Designing a nanobody against a gliding motility-associated domain

A tryptophan stands out at this site, set in a strand of the target among other aromatic side chains and charged ones. The target is a gliding motility-associated C-terminal domain-containing protein from Flavobacteriaceae, and the binder is a nanobody. All structures and outcomes here are computed by a model, and none has been tested experimentally.

Target sequence: MGCIIQRGISPNNDGENDSFDLSAYDVRRLVIFNRYGTEVYSRNNYVNEWFGQDSSGNELTDATYFYVITTNDGKEITGWIYVNR

Starting nanobody: QVQLQESGGGLVQAGGSLRLSCAASGRTFRLLAAGWFRQAPGKEREFVAAISWSDGSTYDADSVKGRFAISRDNAKNTVYLQMNSLKPEDTAVYYCAAIVIDLLGSPDNIRFYWGQGTQVTVSS

The two are predicted to dock like this:
Amino acid sequence: MGCIIQRGISPNNDGENDSFDLSAYDVRRLVIFNRYGTEVYSRNNYVNEWFGQDSSGNELTDATYFYVITTNDGKEITGWIYVNR
Amino acid sequence: QVQLQESGGGLVQAGGSLRLSCAASGRTFRLLAAGWFRQAPGKEREFVAAISWSDGSTYDADSVKGRFAISRDNAKNTVYLQMNSLKPEDTAVYYCAAIVIDLLGSPDNIRFYWGQGTQVTVSS
């Protein structure tokens, strides 16, 4: 039962750690905030498509970001994740 | 709908300590995360530290690592910042921030709130 959430992604298109993989969860919504408190990304019904881009599709800088995950079974999960290219 | 009230700021000598508190209040909500930011005169607001409500994990900015410690009291919806070994460069307005879910709104109504700030002045 102990699902592990990545602490980092490295979106350099090598097929490893390129996206934020939440396939172990039935994610209803993902929201990403930068270290200044600004929402930089959000997605309803998230399907592992965040590769460190903002909502406009532009690459975010290499940094730590803060996530909020809500699931269809009613859980809320928060944490932080590095983006390192 | 959610208010953040900071306290504990003031004037302190270099090398001293202060403890900041920030209490969240309001209508039906749950905290998801809370943290501290600061802004010195003429500078941009910068991140200091954050704590996750889900597992209590913390993240500190490099500039304060080892000197500041963030903590929480779940029952009081309160986040704290213990500031030790203070330097004049730590002089700033310190802002509490929180990410909440509003239990009365639409599903996934996730909001980011700022406090009004508390002044910390570190004299040499």
């Amino acid at each position: 039962m102990g699902c592990i959430i990545q602490r980092g992604i490295s979106p350099n298109n090598d097929g490893e750690n390129d996206s934020f993989d939440l396939s172990a969860y039935d994610v209803r919504r993902l929201v990403i905030f930068n270290r200044y408190g600004t929402e930089v990304y959000s997605r309803n019904n998230y399907v592992n498509e965040w590769f460190g881009q903002d909502s406009s599709g532009n690459e975010l800088t290499d940094a730590t970001y803060f996530y909020v995950i809500t699931t269809n079974d009613g859980k809320e999960i928060t944490g932080w994740i590095y983006v390192n290219r | 709908q959610v208010q953040l009230q900071e306290s504990g700021g003031g004037l302190v000598q270099a090398g001293g300590s202060l403890r900041l508190s920030c209490a969240a209040s309001g209508r039906t909500f749950r905290l998801l995360a809370a943290g501290w930011f600061r802004q010195a005169p003429g500078k941009e607001r910068e991140f200091v530290a954050a704590i996750s409500w889900s597992d209590g994990s913390t993240y500190d900015a490099d500039s304060v690592k080892g000197r500041f410690a963030i903590s929480r009291d779940n029952a009081k919806n309160t986040v704290y910042l213990q500031m030790n070994s203070l330097k004049p460069e730590d002089t700033a307005v310190y802002y509490c921030a929180a990410i909440v879910i509003d239990l009365l709104g639409s599903p996934d109504n996730i909001r980011f709130y700022w406090g009004q700030g508390t002044q910390v002045t570190v004299s040499s």

Residues are numbered sequentially along each chain, without an antibody numbering scheme. Each step changes the parent, the best design so far, and is compared with it.

1. Binder Thr58, in CDR2, only grazes that tryptophan, the target's Trp80. What does adding a negative charge with T58D do? Prediction: affinity is essentially unchanged, and the parent stays. Aspartate also just grazes Trp80, so the charge probably has nothing to act on.

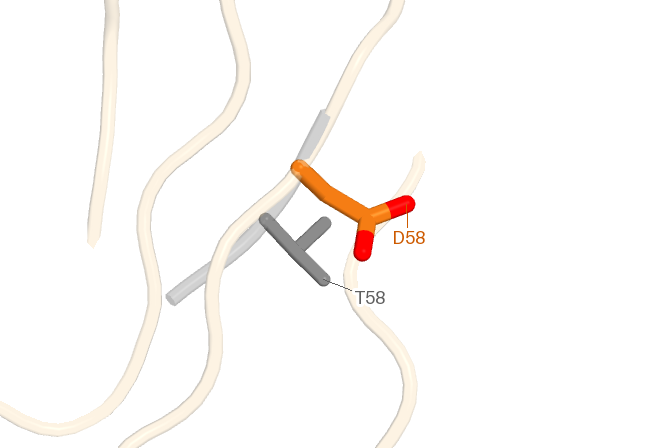
T58D, with the old side chain gray and the new one orange; target residues, blue in these close-ups, are too distant to be drawn here. Dashes in these pictures mark polar contacts in a single prediction; only those that persist from model to model count as bonds in the text.

2. Binder Arg30, in CDR1, forms a salt bridge with target Glu76. What follows when R30G removes the side chain? Prediction: the design underperforms in silico and is dropped. Glycine makes no lasting contact, and binder Asp108 loses its packing with target Arg28 and its hydrogen bond to target Thr70. The missing charge pair is the likeliest cause.

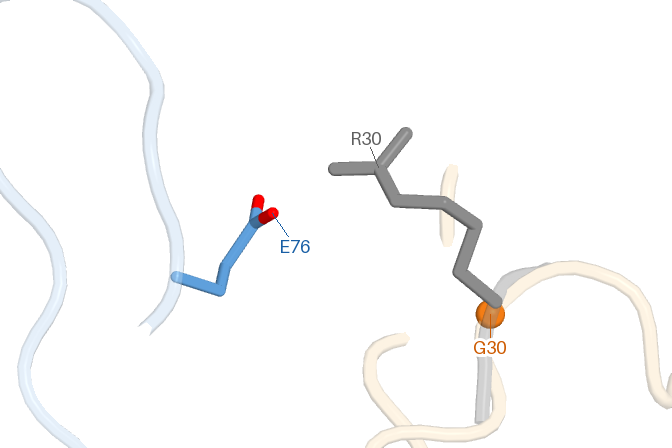
R30G beside target Glu76.

3. How does T58W fare, putting a large ring where binder Thr58 skims target Trp80? Prediction: it comes out level with the parent, which is retained. The ring also only skims Trp80, so its bulk seems to go unused. Binder Asp108 loses its hydrogen bond to target Thr70 at no evident cost.

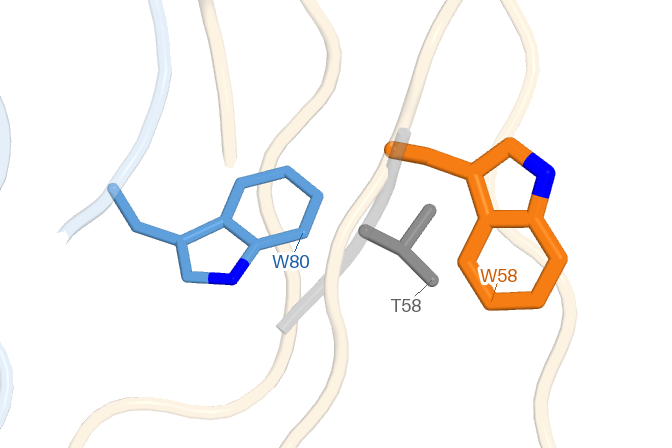
T58W beside target Trp80.

4. Binder Phe112, in CDR3, rests against target Phe33 and Gly37. What happens when F112W enlarges the ring? Prediction: the design comes out ahead and becomes the parent. Tryptophan keeps those contacts and reaches target Phe66, probably covering more of the aromatic patch. Binder Asp108 gives up packing with target Arg28 and its hydrogen bond to target Thr70.

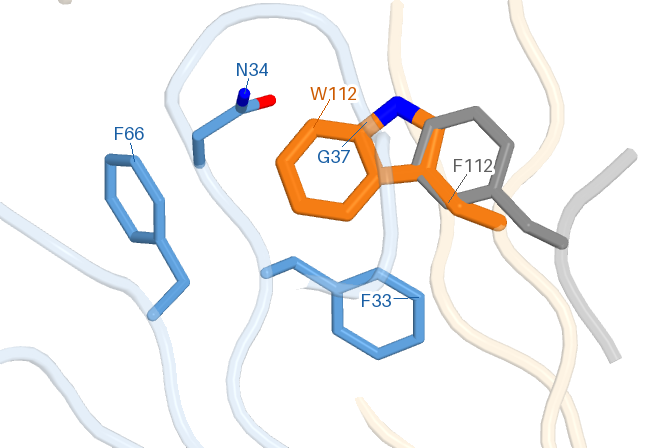
F112W with target Phe33, Asn34, Gly37 and Phe66.

5. Binder Asp108, in CDR3, forms a salt bridge with target Arg28 and lies against target Arg29. Does lengthening it with D108E matter? Prediction: there is no real difference, so the parent stands. Glutamate keeps the bridge and loses the Arg29 contact, which suggests that this contact contributes little.

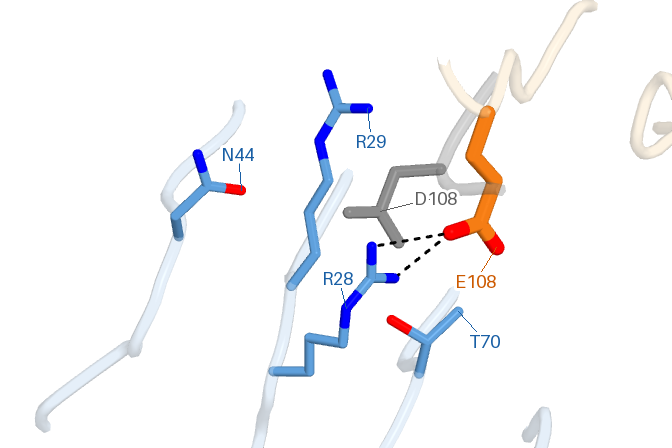
D108E with target Arg28, Arg29, Asn44 and Thr70.

6. Binder Ala33, in CDR1, sits against target Thr78. What does the branched side chain of A33V bring? Prediction: the change is computed to be unfavorable and is discarded. Valine still touches only Thr78. It may add bulk without reaching a new partner, though the contacts alone do not explain the loss.

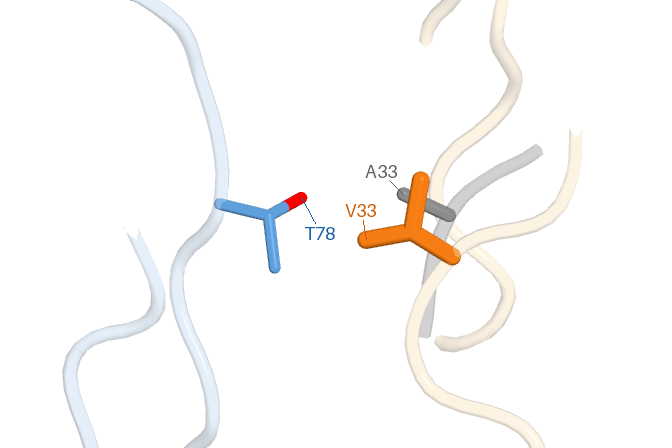
A33V beside target Thr78.

7. In this parent, binder Tyr59 in CDR2 leans on target Trp80, and binder Ile101 in CDR3 just brushes target Glu76. What comes of Y59M/I101R? Prediction: the pair outperforms the parent in silico and is carried forward. Methionine keeps the Trp80 contact, while arginine lies along Glu76 and forms a salt bridge with it. Binder Leu32 now meets target Val68, binder Ala50 meets Trp80, and binder Ser54 hydrogen-bonds to the backbone of target Thr78. The charge pair is a plausible cause, but neither change is tested alone.

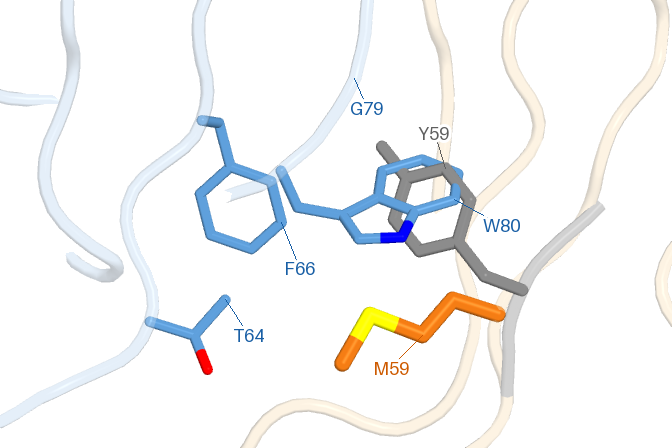
Y59M with target Thr64, Phe66, Gly79 and Trp80.

8. Binder Trp112 covers target Phe33, Gly37 and Phe66. Where does a different aromatic, W112Y, leave the design? Prediction: affinity decreases sharply, and tryptophan stays. Tyrosine touches Phe33 and Gly37 but misses Phe66, as phenylalanine did. The larger double ring seems necessary to span the patch.

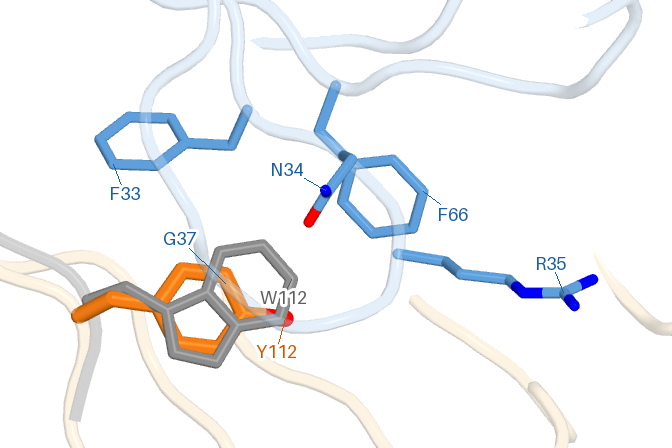
W112Y with target Phe33, Asn34, Arg35, Gly37 and Phe66.

9. Binder Ala50, in CDR2, touches target Trp80, while binder Trp112 spans target Phe33, Gly37 and Phe66. What does A50Y/W112Y do? Prediction: the design comes out behind and is set aside. Tyr112 again misses Phe66. Tyr50 contacts target Phe66, Gly79 and Trp80 and hydrogen-bonds to the Gly79 backbone, while binder Ser57 gains Trp80 and binder Met59 gains Phe66. The loss is smaller than with W112Y alone, so Tyr50 may partly compensate here.

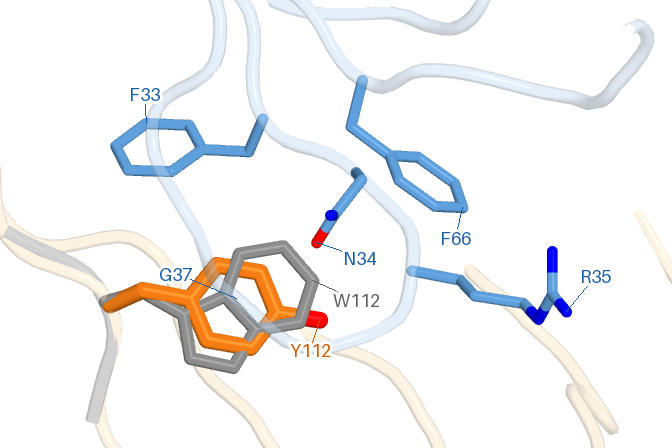
W112Y, from the A50Y/W112Y pair, with target Phe33, Asn34, Arg35, Gly37 and Phe66.

10. Binder Thr58 still makes only glancing contact with target Trp80. What is the effect of T58F? Prediction: the design is less likely to bind, by the model, and is not kept. Phenylalanine finds no stable partner. Binder Ala33 settles against target Thr78, but binder Ser52 and Ser54 lose their hydrogen bonds to its backbone, and binder Leu32 leaves target Val68. CDR2 may have shifted, though why tryptophan was tolerated in an earlier parent is unclear.

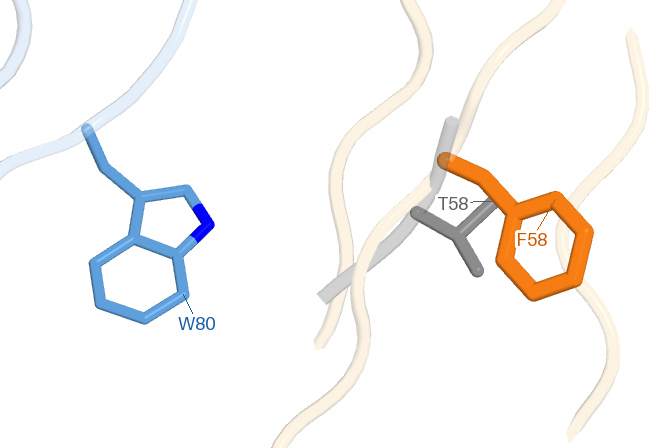
T58F beside target Trp80.

11. Binder Ile99, in CDR3, nestles against target Phe33 and Val68. How does its isomer do in I99L? Prediction: it falls far behind, and isoleucine remains. Leucine keeps both contacts and adds target Phe66, while binder Trp114 loses a hydrogen bond to the backbone of target Tyr36. The different branching may displace neighboring residues, so an added contact need not mean a better fit.

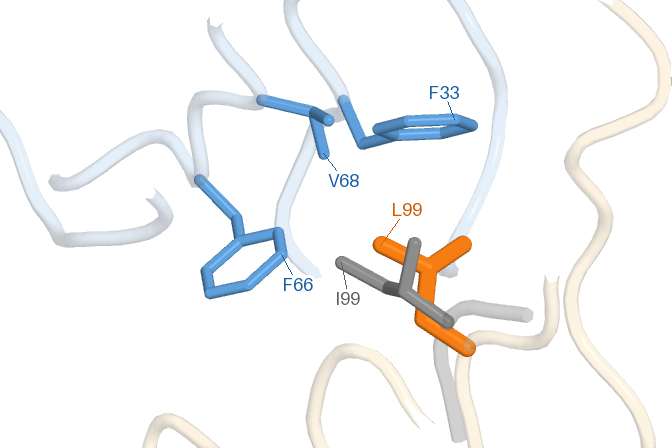
I99L with target Phe33, Phe66 and Val68.

12. Binder Arg30 pairs with target Glu76, and binder Trp112 lies over target Phe33, Gly37 and Phe66. What results from R30E/W112M? Prediction: affinity decreases greatly, and the parent is kept. The model cannot place this nanobody reliably, so no contacts can be read. Charge repulsion from Glu76 and the loss of the large ring could each contribute, but their shares are unknown.

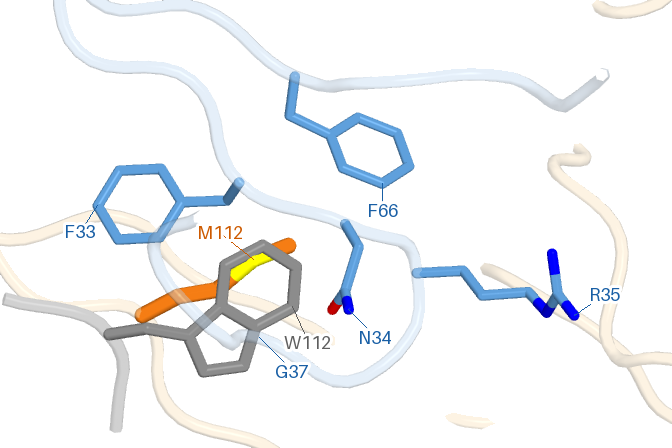
W112M with target Phe33, Asn34, Arg35, Gly37 and Phe66.

13. Binder Asp108 bridges to target Arg28 and touches target Arg29. What if D108N removes its charge? Prediction: the design performs about as well as the parent, which stays. Asparagine keeps the Arg29 contact without the salt bridge. That bridge is apparently dispensable, perhaps because water competes for both charges.

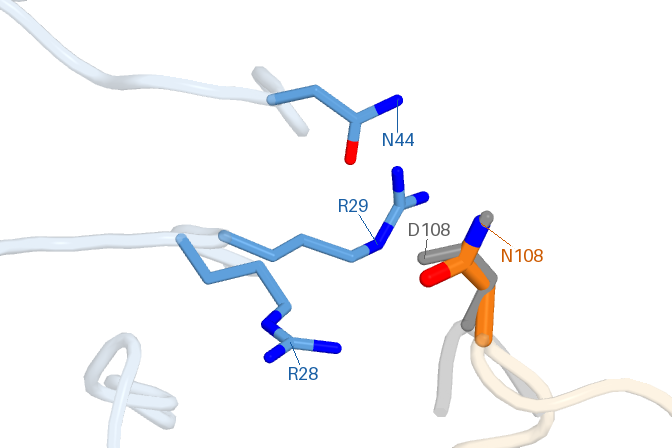
D108N with target Arg28, Arg29 and Asn44.

14. Binder Ala33 now makes only slight contact with target Thr78. How does A33I turn out? Prediction: affinity increases, and this design becomes the parent. Isoleucine contacts target Phe66, Thr78 and Gly79. Its extra length may reach surface that valine could not, although the parents also differ. Binder Leu32, Ser52 and Ser54 gain packing with target Thr78, Trp80 and Ile77, respectively. These gains seem to outweigh losing binder Glu44's salt bridge to target Arg35, binder Ile99's contact with target Val68, and binder Trp114's hydrogen bond to target Tyr36.

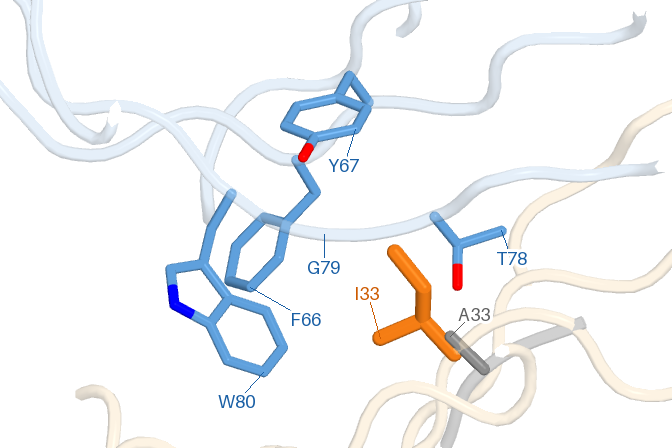
A33I with target Phe66, Tyr67, Thr78, Gly79 and Trp80.

15. Binder Ala50 lies against target Trp80. What does A50Y do by itself in this parent? Prediction: it is computed to be strongly unfavorable, so alanine stays. Tyrosine touches target Gly79 and Trp80, but binder Ile33 loses target Phe66, binder Ser52 loses Trp80, and binder Ser54 loses target Ile77. Tyr50 and Ile33 probably compete for space, which would explain why tyrosine seemed useful beside Ala33 in step 9.

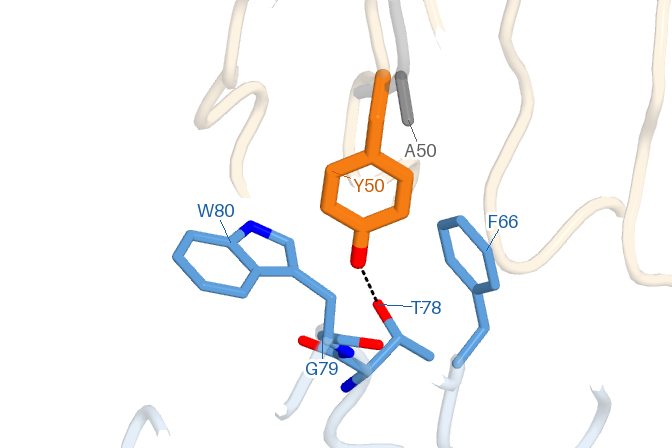
A50Y with target Phe66, Thr78, Gly79 and Trp80.

16. Binder Ile51, in CDR2, hardly reaches target Trp80. Does an aromatic ring, I51F, alter things? Prediction: the result is a tie, and the parent continues. Phenylalanine is just as marginal to the interface. Binder Ser54 gains a backbone hydrogen bond to target Thr78 as binder Arg101 loses its hydrogen bond to target Thr70, possibly an even trade.

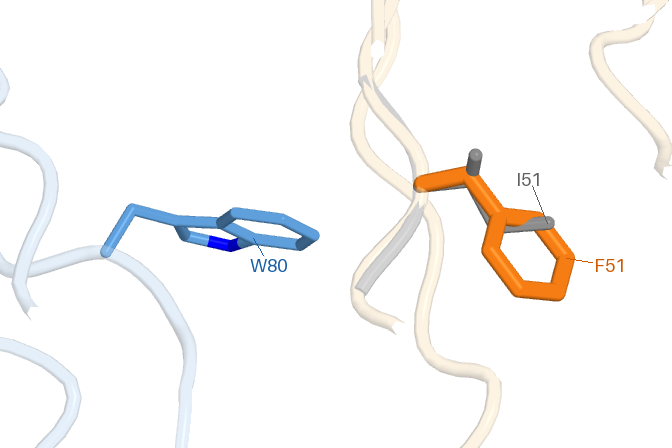
I51F beside target Trp80.

17. Binder Ser106, in CDR3, has no persistent contact with the target. What does the charge of S106D do? Prediction: affinity holds about steady, and the change is not adopted. Aspartate finds no partner either, and presumably faces solvent.

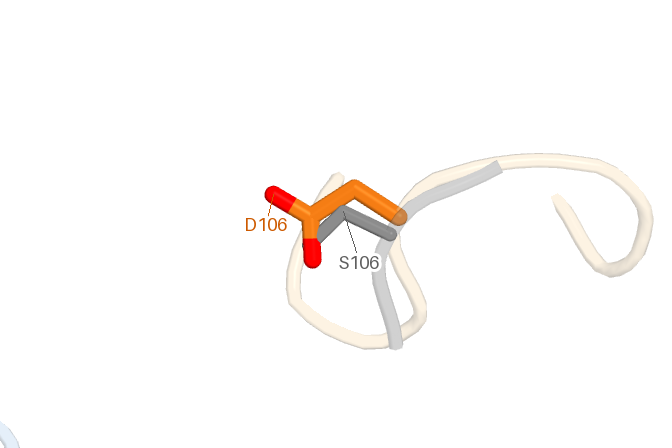
S106D, with no target residue near enough to be drawn.

18. What happens when I51W puts a still larger ring where binder Ile51 grazes target Trp80? Prediction: the design matches the parent in silico and does not replace it. Tryptophan also only grazes Trp80. Binder Ser54 gains packing and a backbone hydrogen bond with target Thr78, while binder Arg101 loses its bond to target Thr70. Side-chain size appears to matter little here.

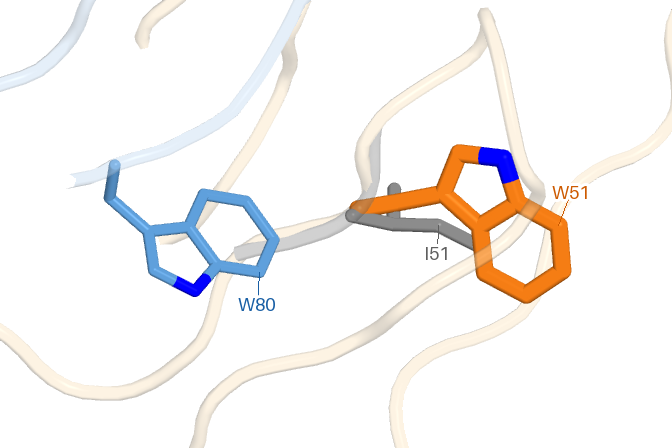
I51W beside target Trp80.

The best design overall comes from step 14 and carries A33I/Y59M/I101R/F112W. It comes out far ahead of the starting nanobody in the prediction, with a confidently modelled interface.

Final nanobody: QVQLQESGGGLVQAGGSLRLSCAASGRTFRLLIAGWFRQAPGKEREFVAAISWSDGSTMDADSVKGRFAISRDNAKNTVYLQMNSLKPEDTAVYYCAAIVRDLLGSPDNIRWYWGQGTQVTVSS

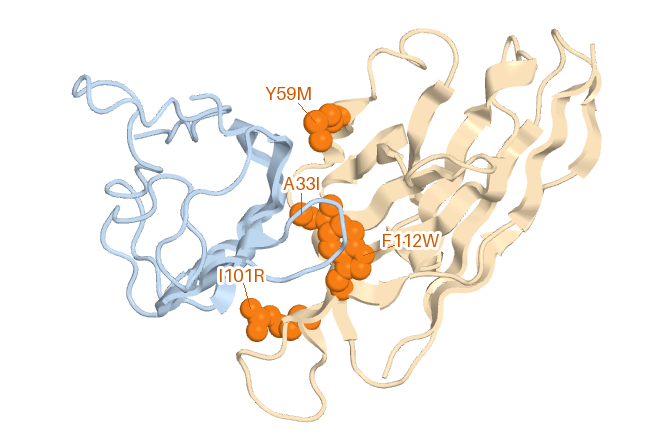
The final complex, with the target pale blue, the binder pale orange and the side chains that differ from the start shown as orange spheres.

What, then, does this target want? The predictions favor well-fitted nonpolar side chains over its Phe33, Phe66 and Trp80. On the binder, that means tryptophan at 112 to span Phe33 and Phe66, isoleucine at 99 against Phe33, and isoleucine at 33 to reach Phe66 and the strand leading to Trp80, with a small alanine beside it at 50. Binder Leu32, Ser52 and Ser54 hydrogen-bond to target Thr78, though they were never varied.

The predictions also favor positive charge facing target Glu76, supplied by binder Arg30 and Arg101. Arg101 shares its credit with binder Met59, which lies over target Thr64, Phe66 and Trp80. Binder positions 51, 58, 106 and 108 offer no computed gain from the changes tried. The changes to avoid, by the model, are smaller residues at 112, leucine at 99, loss of the arginine at 30, valine at 33, phenylalanine at 58, and tyrosine at 50 alongside Ile33.